An antibody Fv against a DUF6841 domain-containing protein, one round of mutation at a time

Our target is the DUF6841 domain-containing protein from Leptolyngbyaceae, possibly one domain of a longer chain: MNDAFTNSKTIASDPLILETFQDYAEAFETLDPSVILPFYQYPAILISEQKPVKITNKIIGWAAFKIAMTRLKRRGYDHSKTESLEVRQVRDNLAIITGTVIRYKKDNSELERFDLNYTLRKVKSDWKIIVGTLLEVAEKSA
The starting binder is an antibody Fv, with VH and VL each numbered sequentially from 1: VH: QVQLQHSGGGLEQPGGSLRISCAASGFTSSGSPMSWVRQAPGKGLQWVSTILGSSSRPHYADSVRGRFTVSRDTSKNMVYLQMNSLRVEDTALYYCVKHQGGDYFWGQGTLVTVSS VL: DIQMTQSPATLSVSPGETVTLSCRASQSVDFGLAWYRHKAGQAPMILVSGAGTRHSGAPARFSGSGYGTEFTLTITSLQSEDFAVYYCLQYRLFPYTFGQGTKVEVK

Here is the predicted structure of the unmutated complex.
Amino acid sequence: MNDAFTNSKTIASDPLILETFQDYAEAFETLDPSVILPFYQYPAILISEQKPVKITNKIIGWAAFKIAMTRLKRRGYDHSKTESLEVRQVRDNLAIITGTVIRYKKDNSELERFDLNYTLRKVKSDWKIIVGTLLEVAEKSA
Amino acid sequence: QVQLQHSGGGLEQPGGSLRISCAASGFTSSGSPMSWVRQAPGKGLQWVSTILGSSSRPHYADSVRGRFTVSRDTSKNMVYLQMNSLRVEDTALYYCVKHQGGDYFWGQGTLVTVSS
Amino acid sequence: DIQMTQSPATLSVSPGETVTLSCRASQSVDFGLAWYRHKAGQAPMILVSGAGTRHSGAPARFSGSGYGTEFTLTITSLQSEDFAVYYCLQYRLFPYTFGQGTKVEVK
Repeated sequence: MNDAFTNSKTIASDPLILETFQDYAEAFETLDPSVILPFYQYPAILISEQKPVKITNKIIGWAAFKIAMTRLKRRGYDHSKTESLEVRQVRDNLAIITGTVIRYKKDNSELERFDLNYTLRKVKSDWKIIVGTLLEVAEKSA
Repeated sequence: QVQLQHSGGGLEQPGGSLRISCAASGFTSSGSPMSWVRQAPGKGLQWVSTILGSSSRPHYADSVRGRFTVSRDTSKNMVYLQMNSLRVEDTALYYCVKHQGGDYFWGQGTLVTVSS
Repeated sequence: DIQMTQSPATLSVSPGETVTLSCRASQSVDFGLAWYRHKAGQAPMILVSGAGTRHSGAPARFSGSGYGTEFTLTITSLQSEDFAVYYCLQYRLFPYTFGQGTKVEVK
């Protein structure tokens, strides 16, 4: 069977894909919805173990992130690290990023850990998030 | 305790070049957004540039684009502003600003003077 | 570029008074608006971001509001450290732009 899709490691991903996601992840540390909203194309979907959140426009997005970030700040969030990021460009204008994100308190104790799966779409010359999936990992070394 | 320490600065002639820097210490994230903001004598605050993350392309105010270059060394927690083709109107106190944990931290500023 | 216009340019008031400062954007900046207090000889201090989110280091007497093109900062019961210059900053779109400032001074 000759399937170019199954041999994806021979197709170089646009480096802007990873750069955009890393910028997003680092900008998230500001806990400011106005800073991270430009990384999304609307409508977008945020998925977790809980009910999915549909972000139909930037106003709904602002409110959704404001609520989430306010709660996160109250829980002691300080900074994040991403690990094992893998980028797979599946079309000229569509890419998937997988990996792990770990959120820390100021004293570097772990707050929460997620497996991440993000779908980005190229809009003109920019990559934008259209689906963000965070699934909590109960994997802590105790 | 977090600190932002400026270095560089000084006097230069129009058309000259100068490099200023900002060293971050005590921060738990090396990749968080950083900005440069300046204030000319007797004037208000002016945004100069922002880097949103470690890999980010910097953004610049129109008045400095093409003349100023921001770079970042995350292993040393340093941000640099390379200022080329200096003009008298670039004379200002230059502040670096770093974000962490929803808070904003400002350096003390460094003075750049451009005059004949 | 988005122009930010602050009013009034100067405000003369007594300690303990309540004041409202205004900031207008030349086009919508959504909630992407911050307020700074700047005393001479010190670095600027952020008070509010996201139009209405007061920062933890900012005293409770500061409150911001607004959306789109019209924004206000209200300071209740002015203290001695509040006599300073106040700036709004839009950070919705690059390039970011400050307003020209409002000077709050002792009557």
Everything that follows, structures and binding outcomes alike, comes from computation; nobody has measured an affinity here.

We begin in CDR-L3 with VL Y91R. This mutation is predicted to impair binding, so the starting design remains the baseline. Y91 hydrogen-bonds to the target's D32 and lies against D32, S34 and V35. R91 forms a salt bridge with D32, but the contacts with S34 and V35 are gone. Three VH serines pick up new contacts nearby, and they don't rescue the prediction. A likely reason is that one charge pair doesn't replace the broad contact made by an aromatic ring.

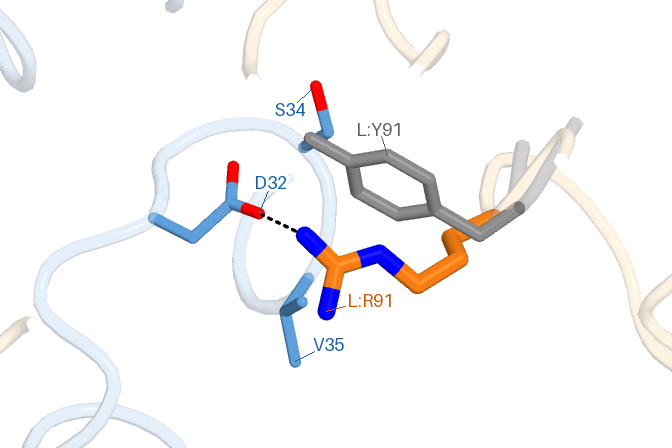
Close-up of VL Y91R, with the old side chain in gray, the new one in orange, and the target's D32, S34 and V35 in blue. Dashes in these pictures mark polar contacts in a single prediction; the text goes by what most predictions agree on, which may be fewer bonds.

The second round changes both chains at once, with VH G53S/VL G50L. Predicted affinity decreases sharply, and neither mutation is kept. In the baseline, both glycines make only light contact: G53 in CDR-H2 lies near the target's D23 and E26, and G50 in CDR-L2 lies near W62. In the double mutant, the model can't place either new side chain with confidence, so there are no reliable new contacts to read. The drop is large, but this round can't tell us which mutation causes it, or whether both do.

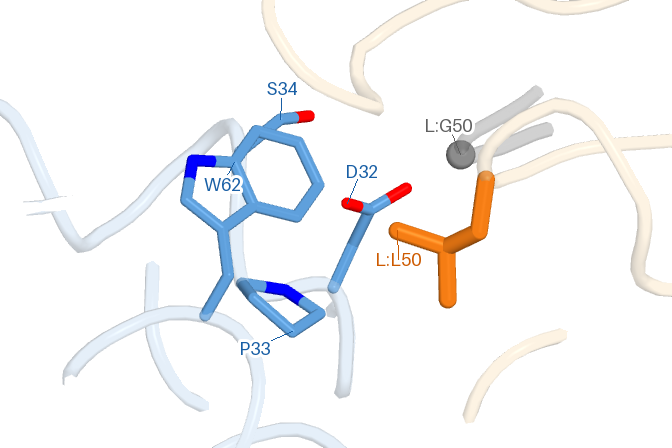
Close-up of VL G50L, with the target's D32, P33, S34 and W62.

Next comes VL R92G, back in CDR-L3. It is predicted to improve binding, and it becomes the new baseline. R92 holds its positive charge close to another positive charge, the target's K58. G92 has no side chain and only grazes P38. The neighboring VL D30 loses some of its packing against K58 but keeps its salt bridge to that lysine. The simplest inference is that removing R92 relieves a repulsion between like charges.

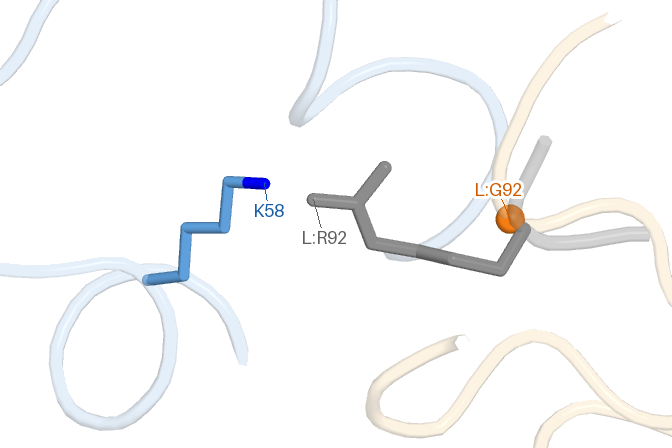
Close-up of VL R92G, with the target's K58.

We now have another pair, VH S32G/VL S49R. Predicted affinity increases again, and both mutations are carried forward. In CDR-H1, S32 makes slight contact with the target's E26 and E29, while G32 offers a backbone hydrogen bond to E26. In the VL framework, S49 only grazes D32. R49 does much more: its side chain hydrogen-bonds to the backbone of T30, rests against D32 and forms a salt bridge with it. In CDR-H3, H99 now contacts E29, and the backbone of G101 hydrogen-bonds to K73. A positive side chain beside an acidic residue makes good chemical sense, but the two mutations arrive together, so neither can claim the gain.

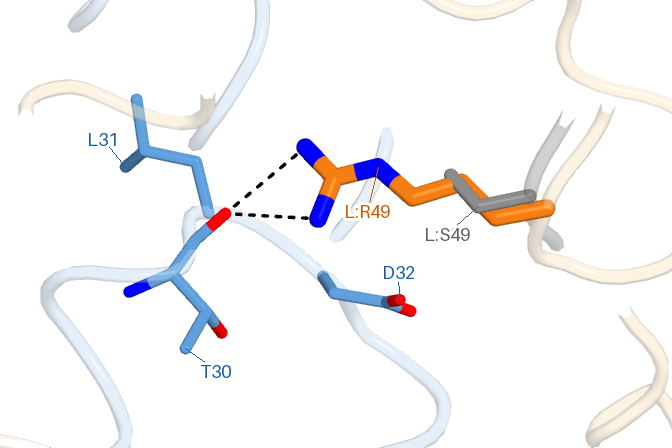
Close-up of VL S49R, with the target's T30, L31 and D32.

The following round trims an aromatic residue in CDR-L1, with VL F31V. It is predicted to impair binding severely, and the baseline stands. On paper, the local contacts look much the same: F31 and V31 both make a backbone hydrogen bond to the target's S34, and both side chains touch W62. The difference may be one of size and aromaticity, since valine has far less surface to set against a tryptophan. Two contacts elsewhere also disappear, VH H99 against E29 and the VL T53 hydrogen bond to K66.

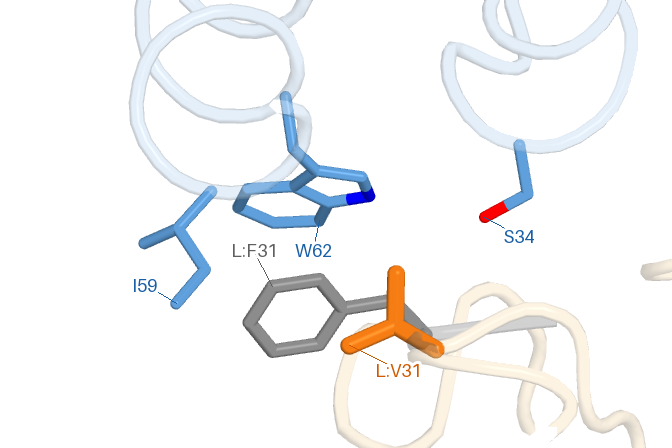
Close-up of VL F31V, with the target's S34, I59 and W62.

In CDR-H3 we try VH G102Y. Predicted affinity is essentially unchanged, so the baseline is not replaced. G102 makes light contact with the target's E29, T30, L31 and K73. Y102 settles against K73, but the neighboring G101 gives up its backbone hydrogen bond to that same lysine, and R57 in CDR-H2 loses its contact with L16. It looks like an even trade: the large ring gains surface while its neighbors lose some of theirs.

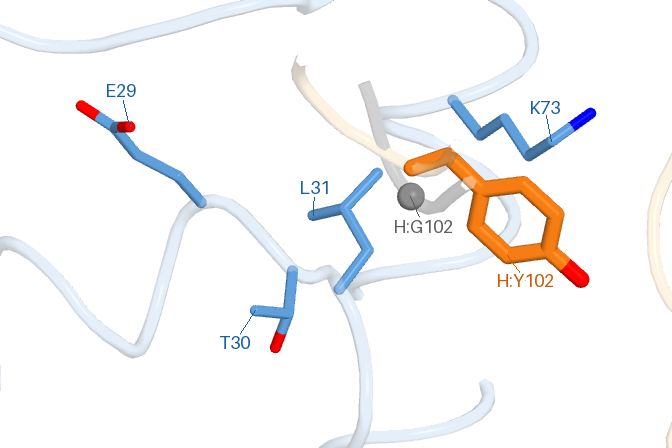
Close-up of VH G102Y, with the target's E29, T30, L31 and K73.

VH G53Y takes us back to CDR-H2. Here too the predictions show no real change, and G53 stays. The glycine only brushes the target's D23 and E26. Y53 lies against Q22 and E26, and its backbone hydrogen-bonds to D23 and E26. That sounds like a clear gain until we look next door, where S29 loses its hydrogen bond to E29 and S54 loses its backbone hydrogen bond to E26. Other small contacts shift as well. The new tyrosine appears to rearrange this patch of contacts rather than add to it.

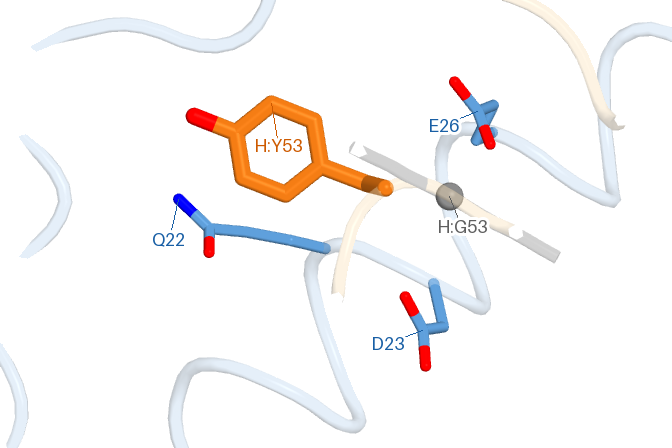
Close-up of VH G53Y, with the target's Q22, D23 and E26.

VL G50V tests a branched side chain in CDR-L2, this time alone. It is predicted to impair binding, and the baseline is unchanged. V50 does gain contact, touching the target's P33 and W62 where G50 only skims S34 and W62. Its neighbors pay for it: R49 no longer rests against D32, and T53 loses its hydrogen bond to K66. We can infer that there is little spare room here, and that added bulk disturbs the polar contacts on either side.

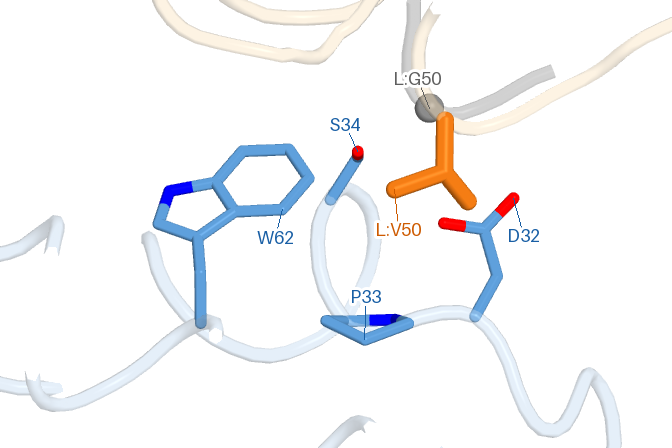
Close-up of VL G50V, with the target's D32, P33, S34 and W62.

Then two VH mutations come together, G32Y/S56R. Predicted affinity decreases, and neither is adopted. At position 32, the glycine's backbone hydrogen bond to the target's E26 is lost, and Y32 makes only loose contact with E26, A27, E29 and T30. At position 56, the serine's hydrogen bond and packing with D23 give way to an arginine that forms a salt bridge with E19. There are other gains, including a salt bridge from VH R72 to E26. The new charge pairs evidently don't make up the difference in the prediction, but the round can't say which mutation does the harm.

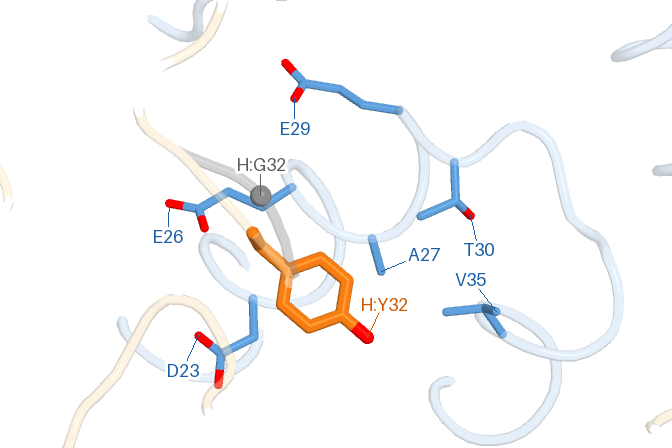
Close-up of VH G32Y, with the target's D23, E26, A27, E29, T30 and V35.

Position 56 returns by itself as VH S56H. The result is predicted to be about level with the baseline, which stays in place. S56 hydrogen-bonds to the target's D23 and rests against it, whereas H56 has no steady contact with the target at all. Nearby, S55 comes to lie against E19. Since the D23 contact can vanish at no visible cost, it probably contributes little to the predicted binding.

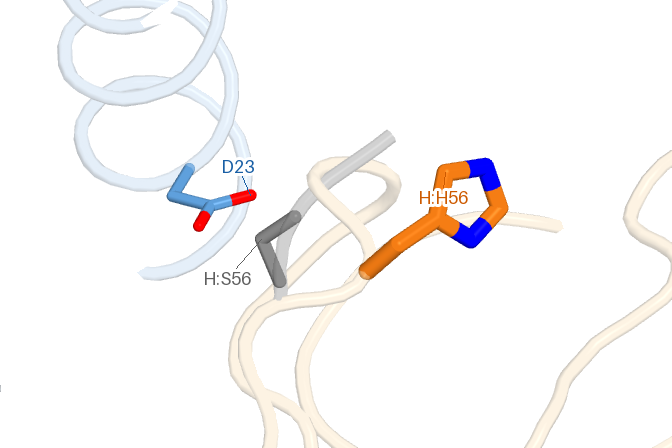
Close-up of VH S56H, with the target's D23.

In CDR-H3, VH Q100E swaps a neutral side chain for an acidic one of similar size. It is predicted to impair binding, and Q100 is retained. The glutamine only lightly touches the target's D78 and K106. E100 forms a salt bridge with K106, but it also brings a negative charge close to D78. R57 loses its contact with L16 too. The likely inference is that repulsion from D78 outweighs the attraction to K106.

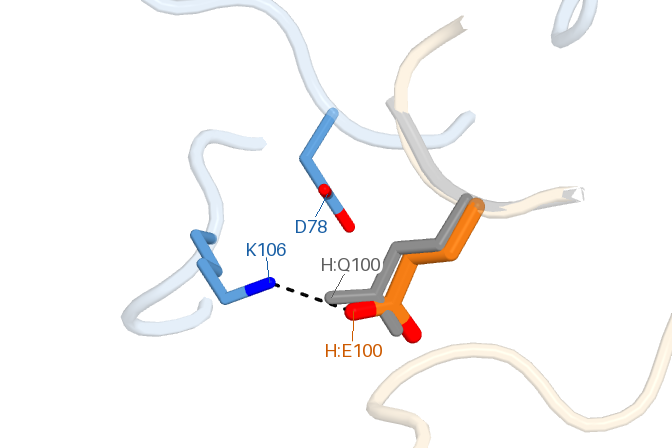
Close-up of VH Q100E, with the target's D78 and K106.

VH P58A sits at the far end of CDR-H2. This mutation is predicted to improve binding, and it joins the baseline. Neither P58 nor A58 has any steady contact with the target, so the benefit can't come from direct touch. What changes is the company around it: T28 now rests against H79, S55 against E19, and R57 forms a salt bridge with D23. Proline is more rigid than alanine, so the swap may let the loop settle differently, though the contacts alone don't prove it.

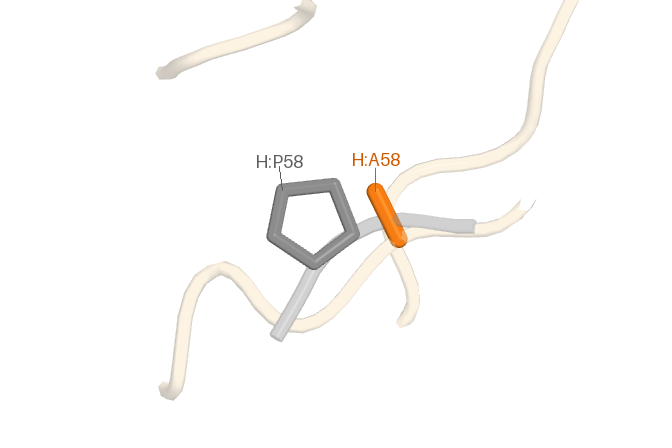
Close-up of VH P58A, where no target residue is close enough to be drawn.

We stay in CDR-H2 for VH S54G. Predicted affinity decreases, and the serine is kept. S54 holds the target's E26 twice, through its side chain and through its backbone, and G54 has no steady contact in their place. The backbone of neighboring G53 does pick up a hydrogen bond to E26, which seems to be only partial compensation. Glycine has no side chain with which to bond to an acidic partner, and that probably accounts for the loss.

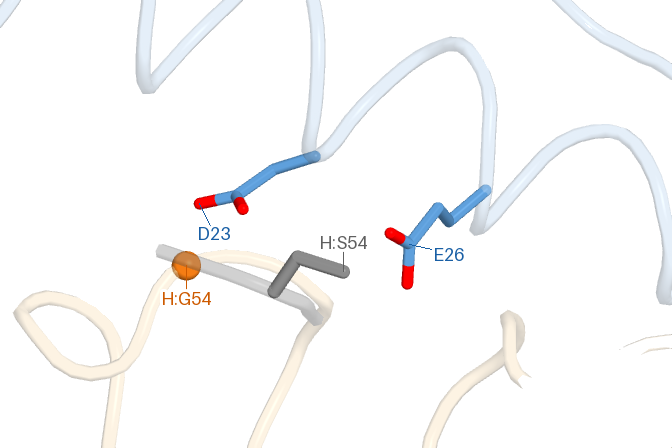
Close-up of VH S54G, with the target's D23 and E26.

The arginine adopted earlier at VL position 49 is now tested on its own, with VL R49H. The prediction barely moves, and R49 remains. The arginine has its salt bridge to the target's D32 and its hydrogen bond to the backbone of T30, but it also places a positive charge near K73. H49 only grazes D32. Meanwhile CDR-H3 shifts: H99 meets D32, and G101 and G102 form backbone-to-backbone hydrogen bonds with E29 and T30, while D103 loses its salt bridge with K73. The losses and gains appear to cancel.

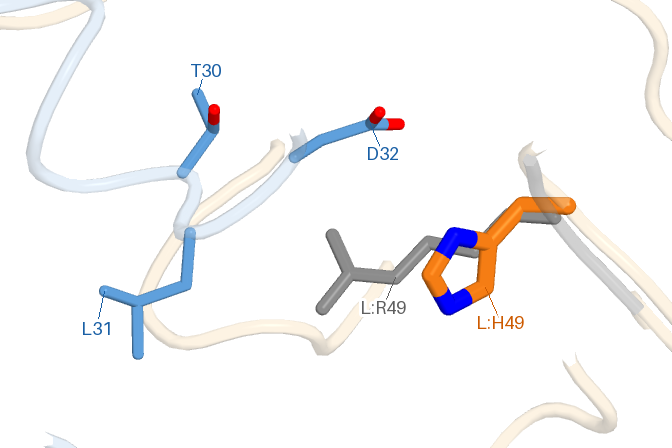
Close-up of VL R49H, with the target's T30, L31 and D32.

VL Y91R comes round again, now on a baseline that differs from the starting design. It is predicted to impair binding severely, and Y91 stays. As before, the tyrosine's hydrogen bond to D32 and its contacts with the target's S34 and V35 give way to a single salt bridge with D32. This time, though, R49 is already paired with D32, and it loses that salt bridge when R91 arrives. Two positive side chains probably compete for one acidic residue, on top of the lost aromatic contact.

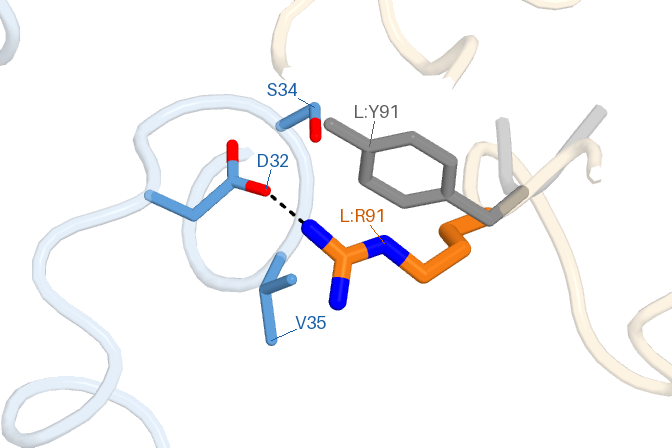
Close-up of VL Y91R on the later baseline, with the target's D32, S34 and V35.

The last round pairs two VL mutations, G32A/R49S. Predicted affinity decreases, and the baseline holds. Position 32 only skims the target's S34 before and after. S49 drops the arginine's salt bridge with D32 and its bond to the T30 backbone, leaving a faint touch on D32. On the VH side, P33 loses its contact with T30 and D103 its salt bridge with K73. Serine is too short and uncharged to replace what arginine does here, but A32 may share the blame.

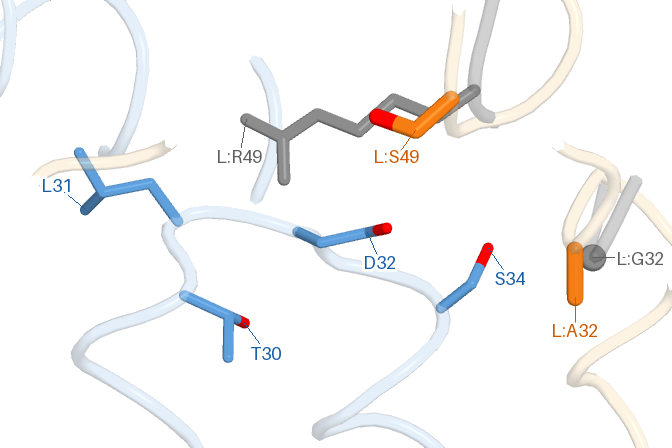
Close-up of VL G32A/R49S, with the target's T30, L31, D32 and S34.

So the best design overall is the baseline we now hold: the starting Fv with VL R92G, VH S32G, VL S49R and VH P58A. It is predicted to bind far better than the start, and its modelled interface is confident. Its sequence is: VH: QVQLQHSGGGLEQPGGSLRISCAASGFTSSGGPMSWVRQAPGKGLQWVSTILGSSSRAHYADSVRGRFTVSRDTSKNMVYLQMNSLRVEDTALYYCVKHQGGDYFWGQGTLVTVSS VL: DIQMTQSPATLSVSPGETVTLSCRASQSVDFGLAWYRHKAGQAPMILVRGAGTRHSGAPARFSGSGYGTEFTLTITSLQSEDFAVYYCLQYGLFPYTFGQGTKVEVK

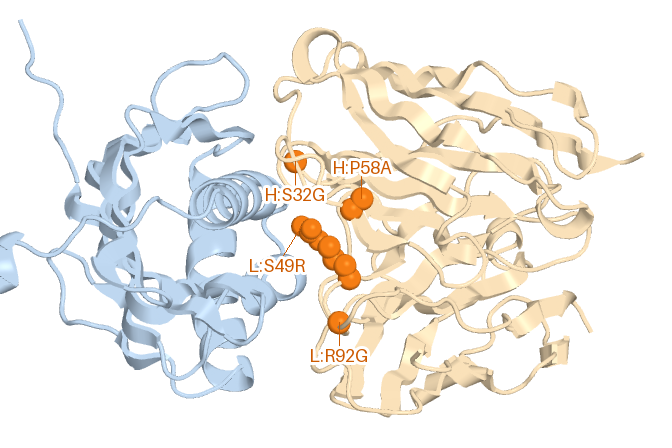
The whole final complex, with the target in pale blue, the binder in pale orange, and the side chains that differ from the start as orange spheres.

What does this target want from a binder, as far as the predictions can say? On the VL side, they favor aromatic residues at two places: Y91 against D32, S34 and V35, and F31 against W62. Arginine at 91 fails twice, despite its salt bridge, and valine at 31 is costly. Position 50 favors glycine: valine is worse, and leucine appears only in a poor pair. Near K58, the predictions favor dropping the positive charge at 92, while D30 supplies a negative partner. At 49, arginine suits D32, yet histidine does about as well, so that salt bridge is helpful chemistry rather than a proven need.

On the VH side, S54 matters for its polar hold on E26. Position 100 should avoid an acidic side chain beside D78. Glycine at 32 looks suitable, but it was never tested apart from other mutations. Positions 53, 56 and 102 are more forgiving, since tyrosine, histidine and tyrosine, respectively, change little there. Position 58 reminds us that a residue can matter without touching the target, with alanine favored over proline. In general, the predictions favor matching charge to the local surface, keeping the aromatic contacts, and checking what the neighbors lose before counting a new contact as a gain.